Nanobody mutations at a site on GroEL

The target is the bacterial molecular chaperone GroEL, possibly a single domain of it: MQAARQLRFENLTEIQARTEEIKYYLAEAIKAEKTGKKVEMKKTEEYVIPKELEAKFEEMPQLESSFYKLTPGRQHQYIYHIGQAKRSETRQKRVEKYINQILEGKGMHDK

The starting nanobody, numbered sequentially rather than by an antibody scheme, is: DVQLQASGGGSVQAGGSLRLSCVASQNLSDDDLVGWYRQVPGSQRERVALIIEDRANYAGSVEGRFTISRDNAKNSIYLQMNNLKPEDSAVYYCRAPVGKVYWGQGTQVTVSS

Predicted starting complex, target first:
Amino acid sequence: MQAARQLRFENLTEIQARTEEIKYYLAEAIKAEKTGKKVEMKKTEEYVIPKELEAKFEEMPQLESSFYKLTPGRQHQYIYHIGQAKRSETRQKRVEKYINQILEGKGMHDK
Amino acid sequence: DVQLQASGGGSVQAGGSLRLSCVASQNLSDDDLVGWYRQVPGSQRERVALIIEDRANYAGSVEGRFTISRDNAKNSIYLQMNNLKPEDSAVYYCRAPVGKVYWGQGTQVTVSS
Repeated sequence: MQAARQLRFENLTEIQARTEEIKYYLAEAIKAEKTGKKVEMKKTEEYVIPKELEAKFEEMPQLESSFYKLTPGRQHQYIYHIGQAKRSETRQKRVEKYINQILEGKGMHDK
Repeated sequence: DVQLQASGGGSVQAGGSLRLSCVASQNLSDDDLVGWYRQVPGSQRERVALIIEDRANYAGSVEGRFTISRDNAKNSIYLQMNNLKPEDSAVYYCRAPVGKVYWGQGTQVTVSS
């Protein structure tokens, strides 16, 4: 009797933790869907990191860590904007422009 | 210095599964970006999967088939590879940029058609 009650309490706690995890992922998916839909005009293409951004990640590993902590939608916004530039010099300037925002965990349009 | 020891490669038929492991010589935390790259002879290393905190990032060619995970208590990073295809054949390297970028020695994966 007491063992069964303790087991139910432990199972309830585990179920609640999984429920909150599911709610979290659902909320993140809804947020990413709005951002992703505006950028999904190229959804048939692979998510390709510009070489200039990759080079900066090698120079500044903290930037890489901060970038991959961003939501997928925010990552895609940076990649798309940086990659639109046809010249490597312009892509490098765009990478440098956004270093501090990425380090702060901000999206491209955040203040 | 951090040493990374990769294992779990081998030969498998198409459609099969493998699980790669990478053990770090020092503790890694959830704030450390860790992951797997692969290289086919004559090509550059390409990203396969990265994980930081509870967020994973996958190359499109492996999404839905591969799963990266970590076990900080064992200082280990895993890559579960399901539904393997011949184009997945490569040397797989684990990578951890902890102050510096550290690479494992690699483990060969060969997928037969």

All structures and outcomes here are computed predictions, and no binding has been measured.

The first candidate is L33→Q + R55→T. The binder's L33, in CDR1, rests against target E64, S65 and Y68, while R55, in CDR2, only grazes target residues Y68 to P72 and Q75. Predicted binding is much weaker than for the parent, the best design so far. The model finds no reliable pose, perhaps because a polar amide replaces a leucine that covers the Y68 ring.

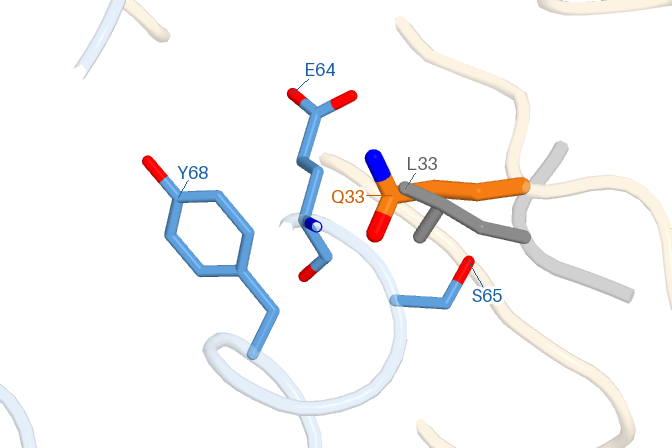
L33→Q beside target E64, S65 and Y68, with the old side chain gray, the new one orange and target residues blue. Only one of the repeated predictions is pictured each time, with dashes for its possible hydrogen bonds; the description keeps to bonds found in a majority of the models.

L50→Y + N57→D changes two CDR2 residues that both lie against target Y68. It comes out behind in the prediction, and its placement is uncertain. Extra bulk or a negative charge beside the aromatic ring could be responsible.

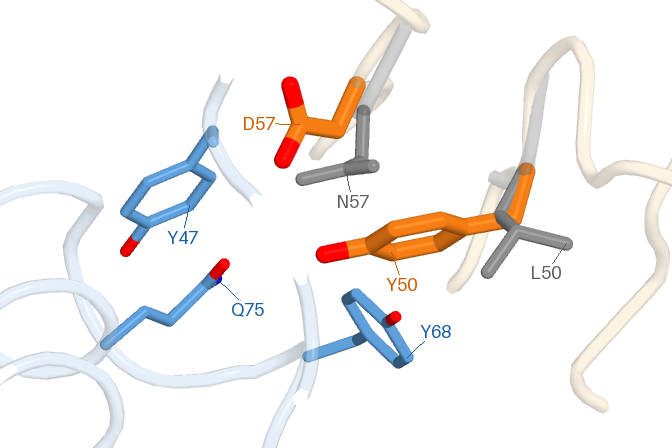
L50→Y + N57→D overlaid on the parent's pose, with target Y47, Y68 and Q75.

In D31→S + R55→V, the CDR1 aspartate that forms a salt bridge with target K69 changes along with the loosely contacting R55. This candidate is less likely to bind, by the model. No dependable pose emerges, but serine cannot supply the charge that pairs with the lysine, which may contribute.

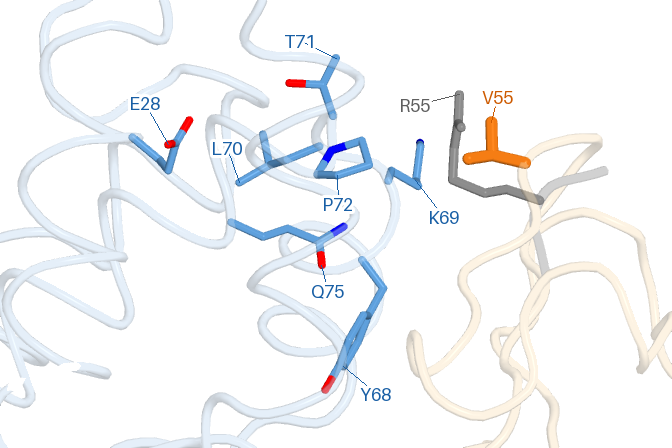
R55→V near target Y68 to P72 and Q75.

R55→E + R95→K reverses the charge at binder position 55 and replaces the CDR3 arginine that forms salt bridges with target E58 and E64. The pair is expected to hurt greatly, and the binder cannot be placed with confidence. Lysine stays positive but lacks arginine's broad hydrogen-bonding group, so either mutation could be at fault.

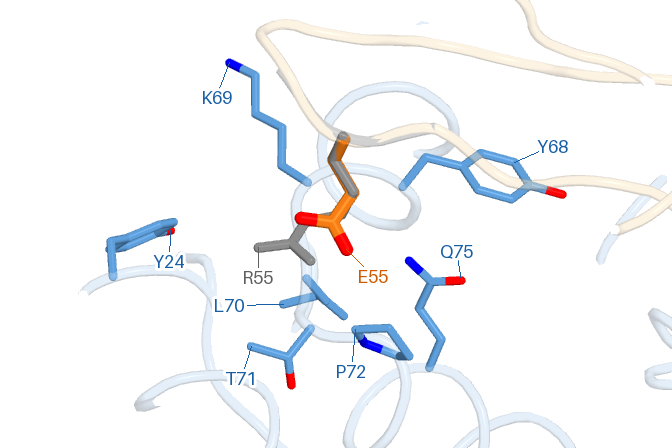
R55→E overlaid on the parent's pose, near target Y68 to P72 and Q75.

L50→P + R55→S alters the leucine against target Y68 and the arginine skimming the stretch that follows it. The result is far inferior by the score, with no settled pose. Proline removes a backbone hydrogen-bond donor and may distort the strand leading into the CDR2 turn.

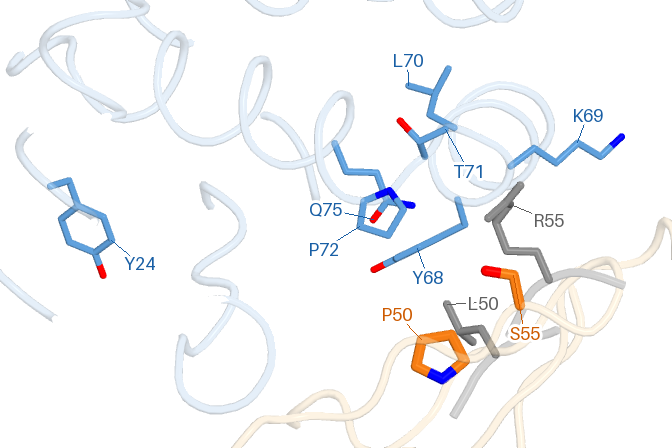
L50→P + R55→S with target Y68 to P72 and Q75.

R55→W + R95→S puts a large aromatic at the lightly touching position 55 and a small polar residue in place of the partner of target E58 and E64. It falls far behind in the prediction. The new contacts are unclear, though losing the salt bridges is a plausible cost.

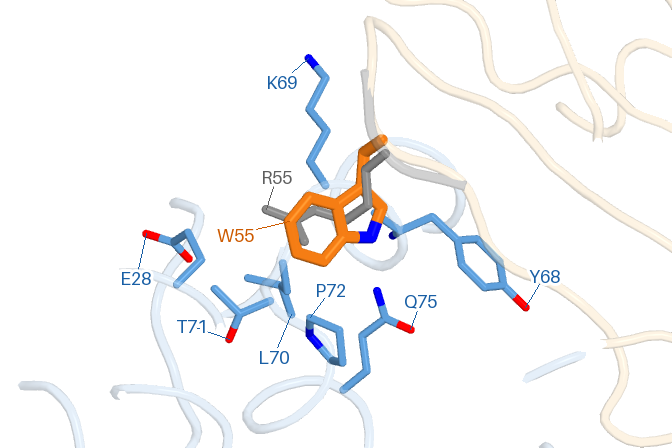
R55→W overlaid on the parent's pose, by target Y68 to P72 and Q75.

I52→Y + R55→Y places two tyrosines in CDR2, where I52 nestles against target S65, Y68 and K69 and R55 makes only glancing contact. By the model, binding is much less likely. There is no trustworthy pose, and the rings may be too large for the space.

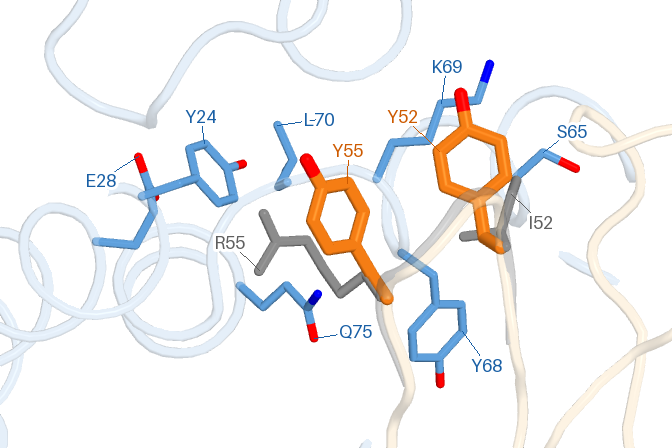
I52→Y + R55→Y overlaid on the parent's pose, with target S65, Y68, K69 and L70.

R55→N + P97→I changes two residues with little contact: R55 near target Y68 to P72, and P97, in CDR3, near target P61 and E64. Predicted binding is stronger, and this candidate becomes the parent. In a shifted pose, N55 hydrogen-bonds to the backbone of target Y68 and K69, I97 packs against P61 and E64, and the binder's V101 now meets P61. A short amide probably suits the exposed backbone, while isoleucine offers nonpolar surface to the proline ring. This candidate alone cannot divide the credit between them.

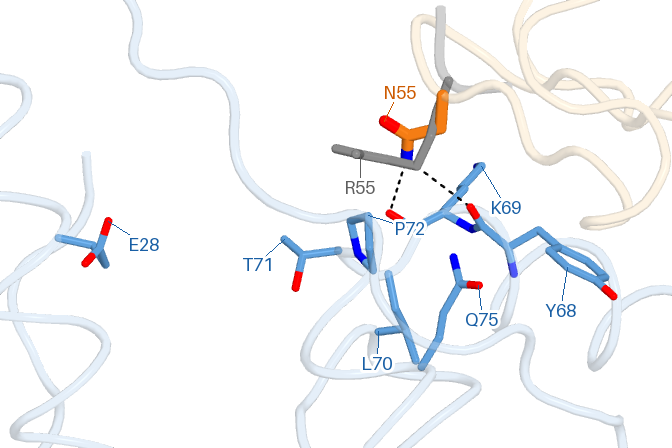
R55→N near target Y68 to P72 and Q75.

R95→H + I97→L acts on CDR3, where R95 now pairs with target E64 alone and I97 covers P61 and E64. The prediction puts it far behind the new parent, without a reliable pose. Histidine is shorter than arginine and mostly neutral, so it probably gives up the salt bridge; leucine's different branching may also matter.

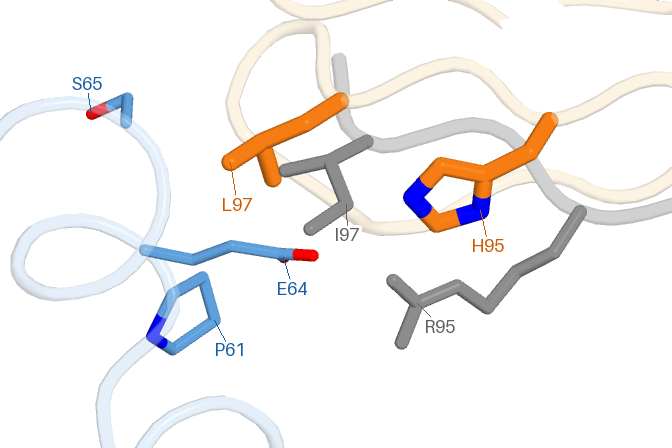
R95→H + I97→L facing target P61, E64 and S65.

I52→Q + Y58→E replaces the isoleucine against target S65, Y68 and K69, plus a CDR2 tyrosine with no consistent target contact. Predicted binding is far weaker. The placement is unresolved, but glutamine may be too polar for the spot that isoleucine fills, and the added charge could act indirectly.

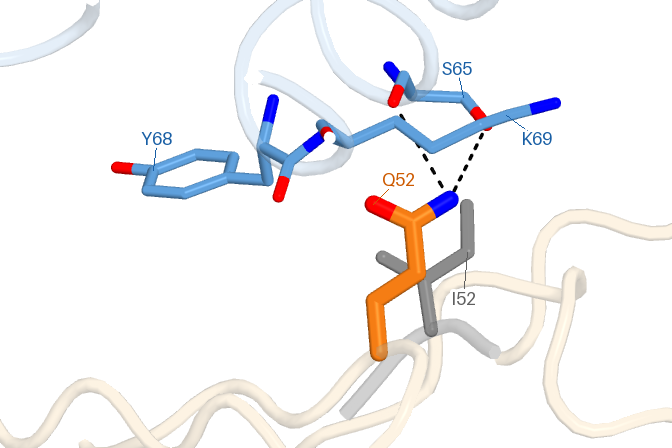
I52→Q beside target S65, Y68 and K69.

L50→D + I97→Y involves both ends of the site, since L50 touches target Y68 and I97 touches target P61 and E64. By the score it is greatly inferior, and no convincing pose appears. Burying a carboxylate against Y68 is likely to be costly, and tyrosine may crowd P61.

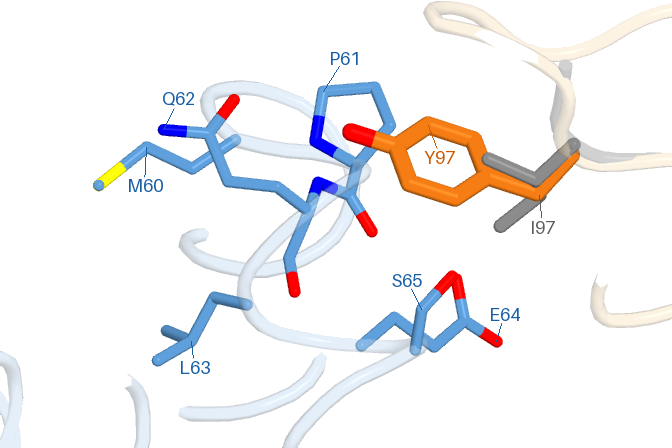
I97→Y overlaid on the parent's pose, along target M60 to S65.

D32→N + A56→T changes one residue in CDR1 and one in CDR2, neither in steady contact with the target. This candidate comes out ahead in the prediction, and both mutations are carried forward. The pose shifts, yet neither new residue gains a steady contact, so their contacts do not explain the improvement. An effect on loop shape is possible, as they neighbor the binder's L33, N55 and N57.

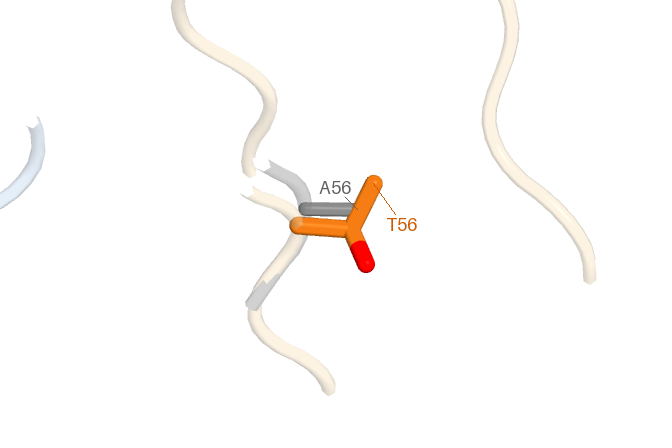
A56→T, with no target residue near enough to draw.

I97→P + G99→M returns the starting proline to the position against target P61 and E64, and replaces a CDR3 glycine that just brushes P61. The model rates it much less likely to bind and gives no firm pose. This fits a useful role for I97, although methionine might also disturb a loop that needs glycine's flexibility.

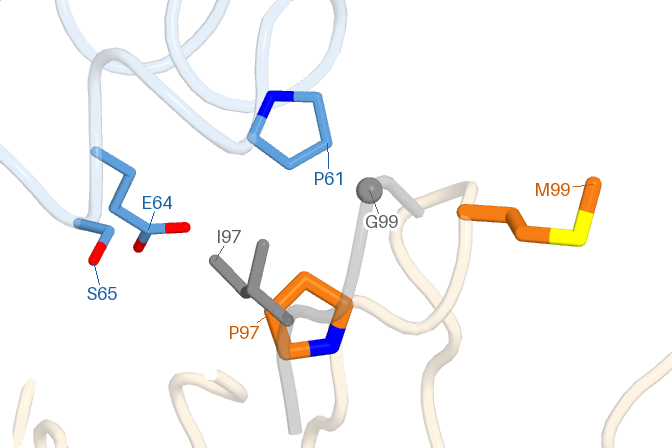
I97→P + G99→M with target P61, E64 and S65.

L50→I + R95→H swaps the leucine on target Y68 for its isomer and changes the arginine paired with target E64. Predicted binding is much weaker. The pose moves: I50 still touches Y68, H95 makes a hydrogen bond to E64 in place of the salt bridge, and the binder's L33 loses target S65. Both candidates containing H95 fare badly, which suggests that a hydrogen bond is a poor substitute for the charge pair, though neither tests it alone.

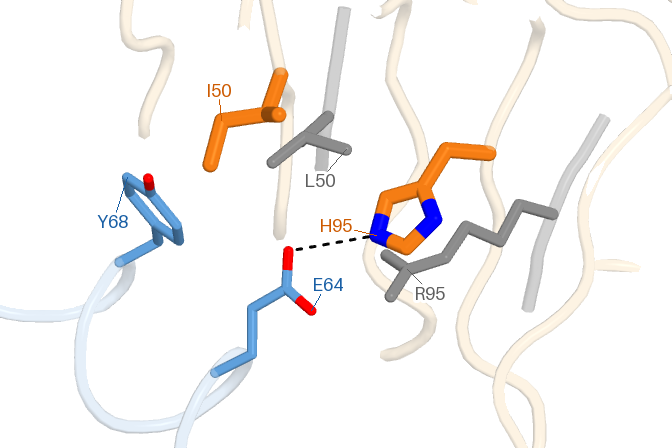
L50→I + R95→H with target E64 and Y68.

In N55→L + I97→R, the parent's N55 hydrogen-bonds to the backbone of target Y68, K69 and now L70, while I97 sits against P61 and E64. The combination is expected to hurt considerably. As the binder shifts, L55 rests on K69, and R97 reaches the backbone of target F57, lies against P61 and forms a salt bridge with E64. However, the binder's L33 loses S65 and its V101 loses P61. Leucine's side chain cannot make the hydrogen bonds of N55, and these losses together seem to outweigh the new contacts.

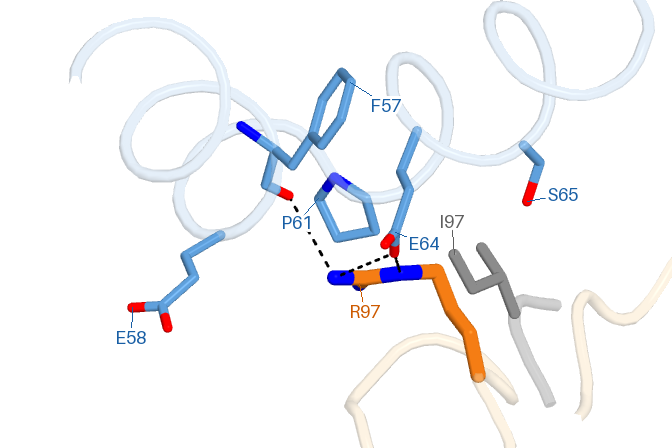
I97→R among target F57, E58, P61, E64 and S65.

L33→G + G99→E changes the leucine spanning target E64, S65 and Y68 and the glycine at the edge of target P61. It ends up far behind in the prediction, with no clear placement. Glycine presumably leaves a gap over the helix, and glutamate may be repelled by the target's nearby acidic residues.

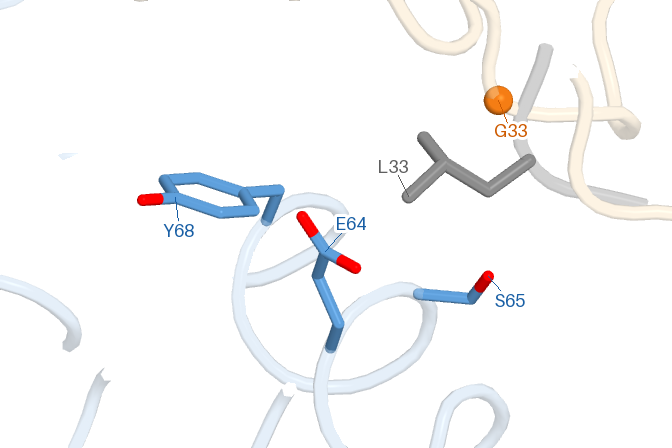
L33→G beside target E64, S65 and Y68.

N55→E + V101→F replaces the asparagine bonded to the backbone of target Y68 to L70 and the CDR3 valine against target P61. This candidate is far inferior by the score, and its pose is uncertain. Charged glutamate cannot donate hydrogen bonds to backbone carbonyls, and phenylalanine may be too bulky beside P61.

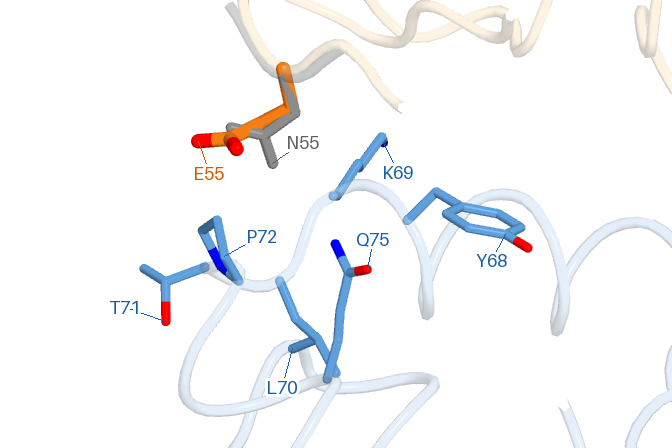
N55→E overlaid on the parent's pose, near target Y68 to P72 and Q75.

The best design overall carries D32→N + R55→N + A56→T + P97→I. Its predicted binding is much stronger than that of the start, and the model is moderately confident of its interface. Its sequence is: DVQLQASGGGSVQAGGSLRLSCVASQNLSDDNLVGWYRQVPGSQRERVALIIEDNTNYAGSVEGRFTISRDNAKNSIYLQMNNLKPEDSAVYYCRAIVGKVYWGQGTQVTVSS

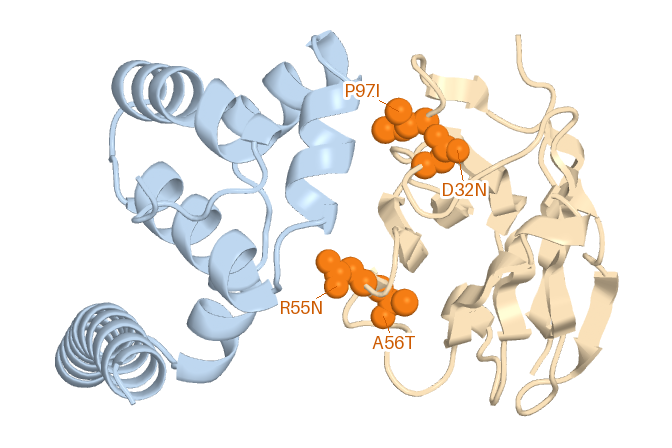
The final complex, with the target pale blue, the binder pale orange and the side chains that differ from the start as orange spheres.

The predictions favor a binder that covers the target's helical surface from P61 to K69 with medium-sized aliphatic side chains. The binder's L33, L50 and I52 gather around target Y68, joined by N57, while E53 lies against target K69 and I97 and V101 cover target P61. Two polar anchors complete the interface: an asparagine at position 55 for the backbone of target Y68 to L70, and an arginine at 95 for target E64. N32 and T56 are favored as a pair, despite having no steady contact.

The predictions disfavor candidates that put aromatic, charged or polar residues at the aliphatic positions, reduce those positions to glycine or proline, or replace N55 or R95. Even similar side chains cannot be assumed to be interchangeable, and new contacts may not pay if existing ones are lost. Because every mutation is tested with a partner, these preferences for single positions remain inferences.